Student: How can a small protein grip a surface that mixes charged side chains, exposed hydrophobic groups and a strand edge with backbone hydrogen bonds to offer? The target is an SMP-30/Gluconolactonase/LRE-like region domain-containing protein from Mesangiospermae, possibly one domain of it.

The target sequence is: MHNPRESSFADDVASDDDGNAYVTDILGNRIWKVSPDGEPLSVIKNATFRQRPGTMDNLIGLNGIVYHPNGYLLVVHTSGGDLFKVDPKTGAVSVVRVRGTLKSGDGLELISPTKLAVAGMPSRLVESSDDWETASVTGRYVGPVHRIGSSATVKDGDVYVNHIVGFGLGKKKTHVLAKAVFAPL

The starting 65-residue minibinder is: VVRHLDPTLEALALRGLFKALAFLASIRSGPGRPFTAEELREIARAAREEYESSDFEVRPDGDDR

Computed backbone of the complex, before any changes:
Amino acid sequence: MHNPRESSFADDVASDDDGNAYVTDILGNRIWKVSPDGEPLSVIKNATFRQRPGTMDNLIGLNGIVYHPNGYLLVVHTSGGDLFKVDPKTGAVSVVRVRGTLKSGDGLELISPTKLAVAGMPSRLVESSDDWETASVTGRYVGPVHRIGSSATVKDGDVYVNHIVGFGLGKKKTHVLAKAVFAPL
Amino acid sequence: VVRHLDPTLEALALRGLFKALAFLASIRSGPGRPFTAEELREIARAAREEYESSDFEVRPDGDDR
Repeated sequence: MHNPRESSFADDVASDDDGNAYVTDILGNRIWKVSPDGEPLSVIKNATFRQRPGTMDNLIGLNGIVYHPNGYLLVVHTSGGDLFKVDPKTGAVSVVRVRGTLKSGDGLELISPTKLAVAGMPSRLVESSDDWETASVTGRYVGPVHRIGSSATVKDGDVYVNHIVGFGLGKKKTHVLAKAVFAPL
Repeated sequence: VVRHLDPTLEALALRGLFKALAFLASIRSGPGRPFTAEELREIARAAREEYESSDFEVRPDGDDR
């Protein structure tokens, strides 16, 4: 299904250098690896994805995911606010030690190898100088009211966040693609 | 109207819609059940359809409306 050359769906997930896609199971604790032509290749499961035991900390699980140029995945857990570093070859998972919270974190986008945009309520800028062993929330952006920051991308050096509203409910569907202006923390 | 978004913003919009639709599909199917390839394709088609039927306002300076 997720052919990077033919479908914008492949642009909606993390892709490695071979064109494989990595798709999170938003309500589960797993990551699907899918070939460029849409075939399921493998599933990454790890108990660490549920390292927070509380019910409220697991209402929405793995969400945004990016492929780092150093060959690992970064994945946010929305309810828990954790950031995970995942070796896609072995399935090994470690918890990035983040100063600040990533609760509500949704879509991810690497601005650079050391800077990550996290869409959410609020959207956040996260930085690491040690190959994502540790990180800090260094910026915050509260987007347009009555909308949810769902995904992020870099366009001409700026971070844009998609803010969705009224999804699938027959309401007026004017979504907002806004430049994120991060206030420093 | 939405066909006027540049490719980067179009990809952003579709990614957000895909994620929202995948979440709704997960609720219907029950938590923890893996999507099949066919289900992922259907979610992608639905995201494209929602994109085509939705309006997108671009705010390059971040202002609220």

Tutor: All structures and binding outcomes here are computed predictions, not measurements. Each round compares an edited binder with the best design so far, the incumbent.

Student: L14, in the binder's first helix, only grazes target D12. Rank L14->I against the incumbent: which binds more strongly?

Tutor: Neither; they are predicted to be equivalent. I14 makes no lasting target contact, so the branching of this peripheral side chain probably matters little. With a tie, the incumbent stays.

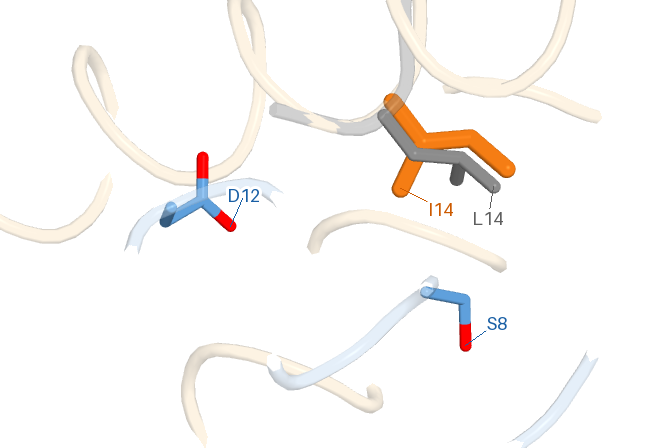
L14->I near target S8 and D12, with the old side chain gray, the new one orange and target residues blue. Throughout, dashed lines are the polar contacts of just the one model drawn; some don't hold up in repeat predictions, and the text doesn't count them.

Student: In that helix, R15 rests on target D12, forms a salt bridge with E109 and hydrogen-bonds to the A152 backbone. Binder S26 touches target L27. Does binding survive R15->Q + S26->W intact?

Tutor: Yes, it is predicted intact. Q15 hydrogen-bonds to target D12 and meets S151, while W26 keeps the contact with target L27. These contacts may offset the lost salt bridge.

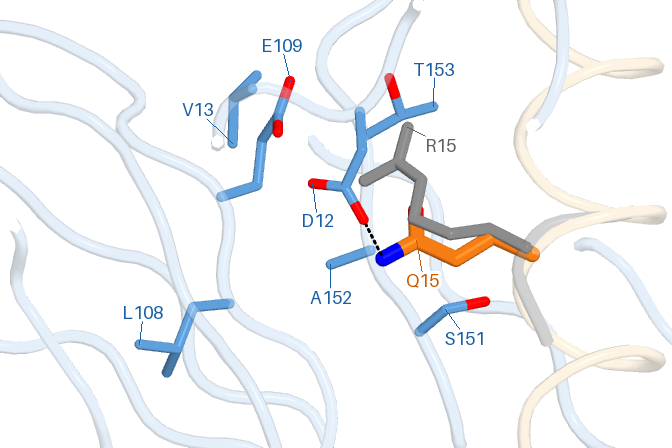
R15->Q among target D12, E109, S151 and A152.

Student: Binder loop residue G32 skims target L27, G28 and R30, and A44 in the second helix touches target F9. Would one anticipate weaker binding from G32->F + A44->M?

Tutor: No, comparable binding is expected. F32 settles against target L27, while M44 loses target F9. A hydrophobic gain and loss might cancel, or both might be minor.

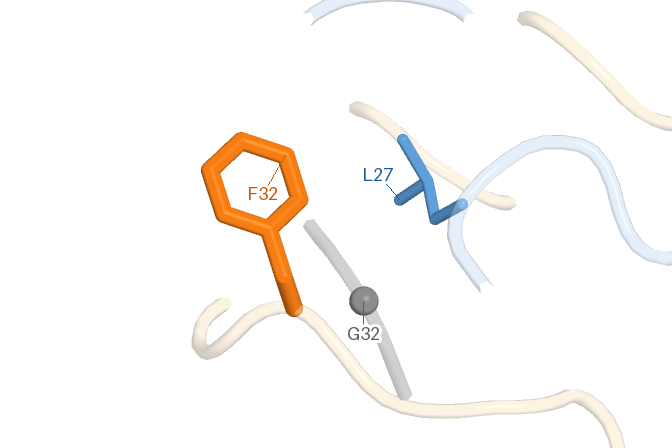
G32->F beside target L27, with the old binder laid onto the new pose.

Student: R41, in the second helix, has no stable target contact. Would R41->Y make the binder better?

Tutor: Probably not; predicted binding looks unchanged. Y41 reaches target P4, and binder A13 meets target L177, but these additions apparently contribute little.

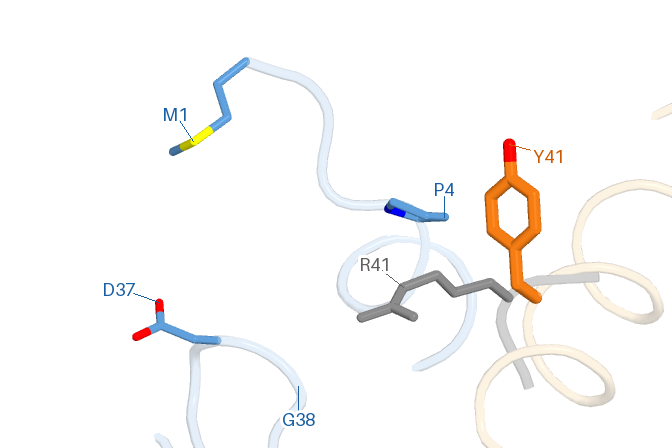
R41->Y near target M1, P4, D37 and G38.

Student: E57, on the binder's strand, pairs its backbone with target H175 and L177. P60, in the following loop, brushes target Y160 and K179. Does E57->D + P60->N push affinity up or down?

Tutor: Neither direction, in the prediction. D57 keeps the pairing, plausibly because a shorter acid offers the same backbone. N60 adds a hydrogen bond to target Y160 without evident benefit.

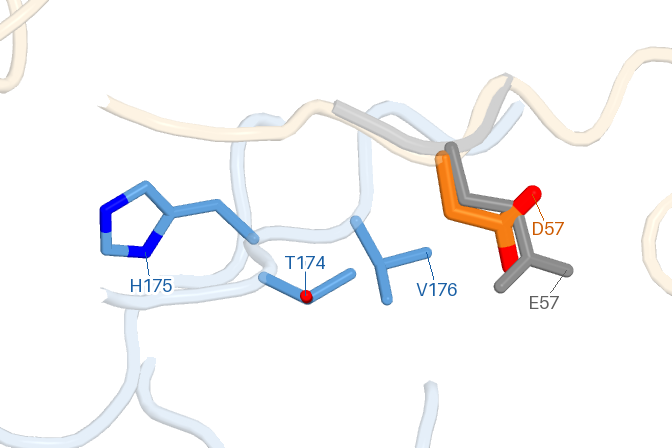
E57->D alongside target T174, H175 and V176.

Student: First-helix A20 lies against target F167, while binder R41 has no regular partner. Does A20->L + R41->L help or hurt?

Tutor: Neither, as modelled. L20 touches target I164 as well as F167, and L41 stays unengaged. There seems to be room for leucine at position 20, but little reward.

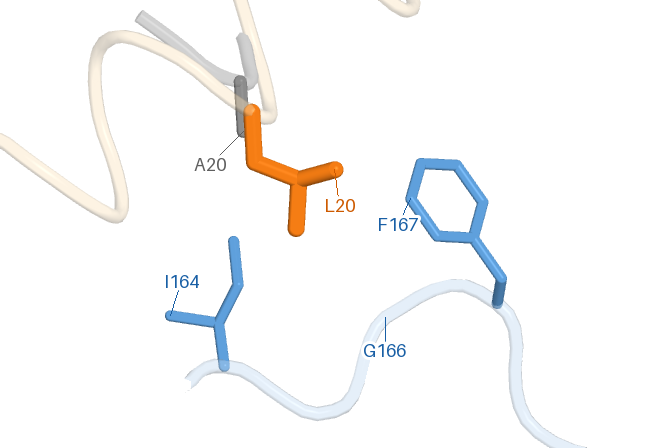
A20->L near target I164, G166 and F167.

Student: Return to E57 and its backbone bonds to target H175 and L177. Which binds more strongly, E57->Y or the incumbent?

Tutor: The incumbent is predicted to bind more strongly, and it stays. The variant cannot be placed reliably on the target, so there are no contacts to explain the loss.

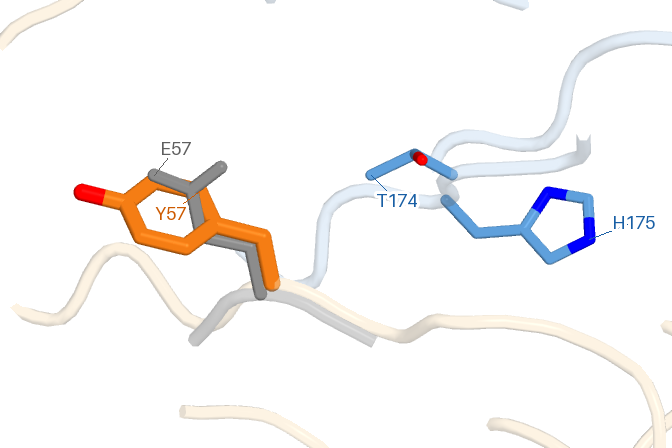
E57->Y with target T174 and H175.

Student: Binder P60 makes only glancing contact with target Y160 and K179. Does binding survive P60->A?

Tutor: Yes, intact in the prediction. A60 grazes the same residues, which suggests this loop does not need proline's rigidity.

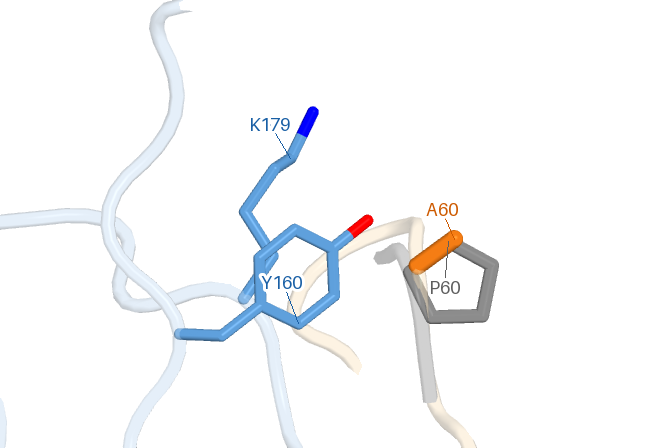
P60->A near target Y160 and K179.

Student: Binder R15 engages target D12, E109 and A152, and F23, further along that helix, leans on target I60. Should we expect R15->L + F23->V to bind less well?

Tutor: No, similar binding is expected. L15 lies against target D12 and S151, and V23 meets target I26. Again the arginine's salt bridge looks replaceable. The starting design remains the incumbent.

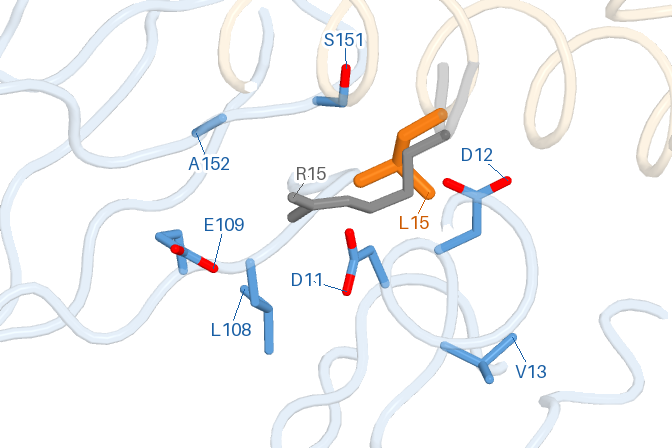
R15->L among target D12, E109, S151 and A152.

Student: On the binder's strand, R59 lies over target V176 and A178 and pairs its backbone with L177 and K179. Would R59->W improve the binder?

Tutor: Probably, yes: predicted binding is stronger, making this the incumbent. W59 keeps those contacts and adds target P144. Binder E57 now touches target T174, and the binder's G62 backbone hydrogen-bonds to target Y141. A broad indole ring likely covers this nonpolar patch better than a flexible, charged arginine.

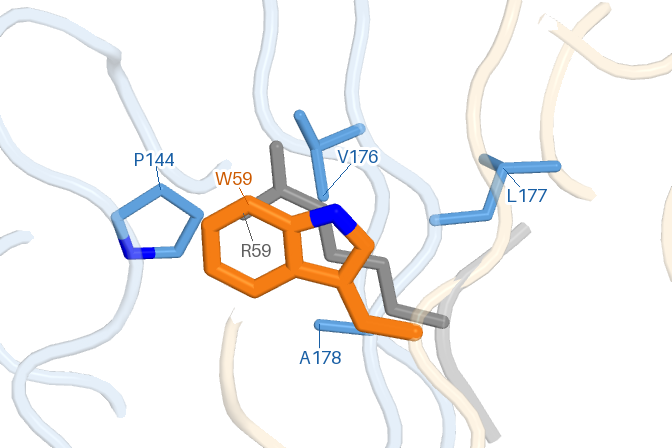
R59->W with target P144, V176, L177 and A178.

Student: In this incumbent, F23 touches target I26 and I60, and loop residue D61 skims target V181. What is your opinion of F23->S + D61->N: affinity up or down?

Tutor: Up, by prediction, and both edits carry forward. S23 hardly reaches target I26, N61 grazes target K179 and V181, and binder D55 gains a salt bridge with target K172. That bridge might contribute, but the edited residues' contacts do not explain the gain, and neither edit can be credited alone.

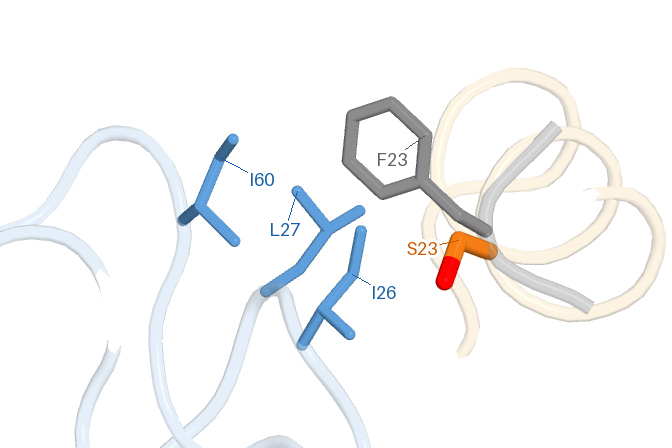
F23->S near target I26, L27 and I60.

Student: V58, on the binder's strand, lightly touches target Y160 and L177. Does V58->W help or hurt?

Tutor: It hurts predicted binding badly, so valine stays. No dependable bound arrangement emerges. Neighboring strand side chains point opposite ways, so position 58 may face a tight space where tryptophan disrupts the pairing, though that is only an inference.

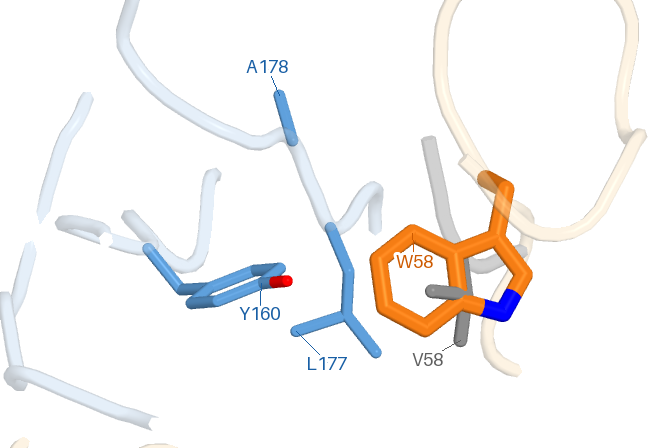
V58->W with target Y160, L177 and A178.

Student: In the first helix, F18 rests on target F9 and S23 brushes target I26. How does F18->Y + S23->Y rank against the incumbent?

Tutor: They look equivalent in predicted binding, so neither edit is kept. Y23 contacts target I26 and I60, while Y18 only skims target F9 and D12. Better packing at one position may balance looser packing at the other.

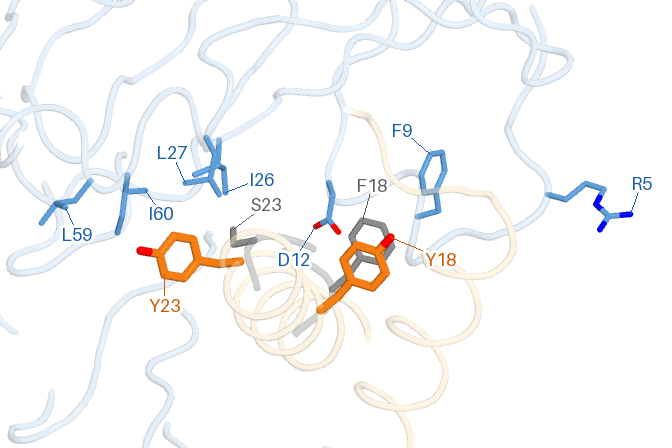
F18->Y + S23->Y with target F9, D12, I26 and I60.

Student: First-helix L21 now lacks a persistent target contact, while E57 touches target T174 and pairs with H175 and L177. Does binding come through L21->A + E57->R intact?

Tutor: Yes, and it is predicted to improve, giving a new incumbent. A21 sits against target F167, and R57 keeps the glutamate's contacts. Binder R15 regains its salt bridge with target E109, binder E50 hydrogen-bonds to the target's G168 backbone, and binder V58 meets target L177. The scattered gains suggest the binder seats more snugly, through either edit or both.

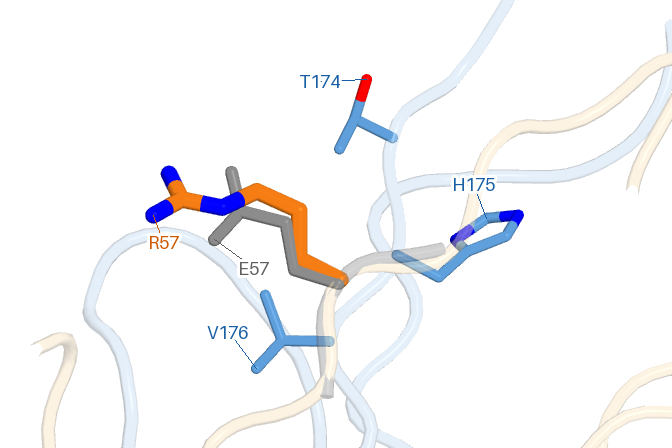
E57->R alongside target T174, H175 and V176.

Student: Binder S23 still just grazes target I26, and R57 touches target T174 while pairing with H175 and L177. Would one anticipate weaker binding from S23->F + R57->W?

Tutor: No, better binding is predicted, and both edits are kept. F23 again covers target I26 and I60. W57 holds the backbone pairing and lies on target V176, and binder K19 adds contact with target G107. Greater hydrophobic burial is a plausible reason, but the edits' shares cannot be separated.

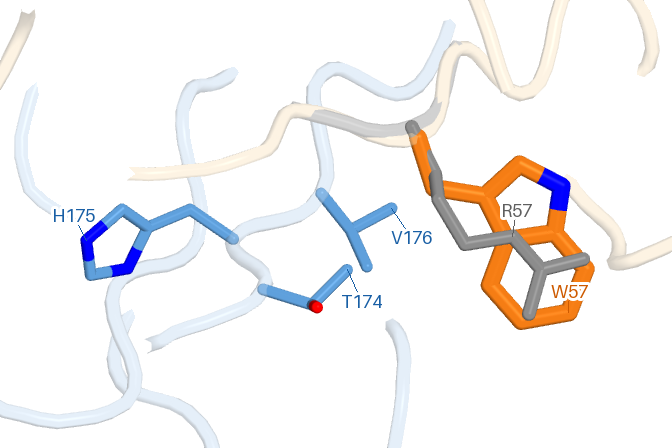
R57->W alongside target T174, H175 and V176.

Student: Which design ranks highest overall?

Tutor: This incumbent, which is predicted to bind far better than the start and has a confidently modelled interface. Its net edits are L21->A + E57->W + R59->W + D61->N, since position 23 is back to phenylalanine.

Its sequence is: VVRHLDPTLEALALRGLFKAAAFLASIRSGPGRPFTAEELREIARAAREEYESSDFWVWPNGDDR

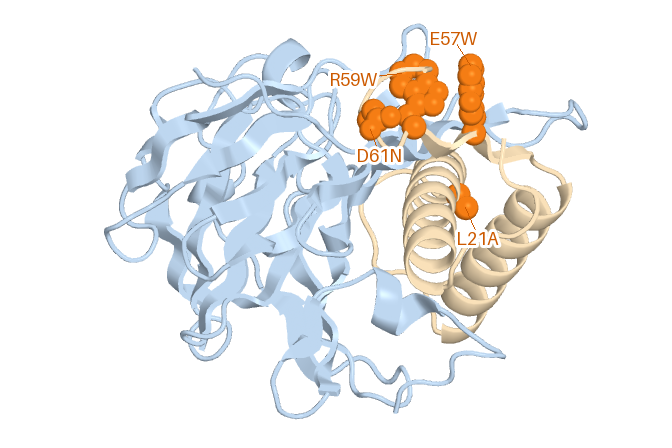
The whole final complex, with the target pale blue, the binder pale orange and side chains that differ from the start as orange spheres.

Student: So what does this target want from a binder?

Tutor: The predictions favor a strand whose positions 55, 57 and 59 pair with the target backbone from K173 to K179. Tryptophan at 59, over target P144, V176 and A178, is the only edit to help alone. Tryptophan also suits 57 in the final setting, yet tyrosine there weakens predicted binding in the starting design, so an aromatic ring is no guarantee.

Along the first helix, the favored design sets L12 against target Y160 and L177, and K19 against the negative charge of target D106, though no round tests either. Nonpolar binder residues 17, 20, 21 and 24 surround target F167. Binder F23 covers target I26 and I60, although serine there also appears in an improved variant, and R15 seems replaceable.

The edits tried at binder positions 14, 41 and 60 bring no predicted gain. The predictions argue against tyrosine at 57 and, most strongly, against tryptophan at 58, where they favor keeping the compact valine.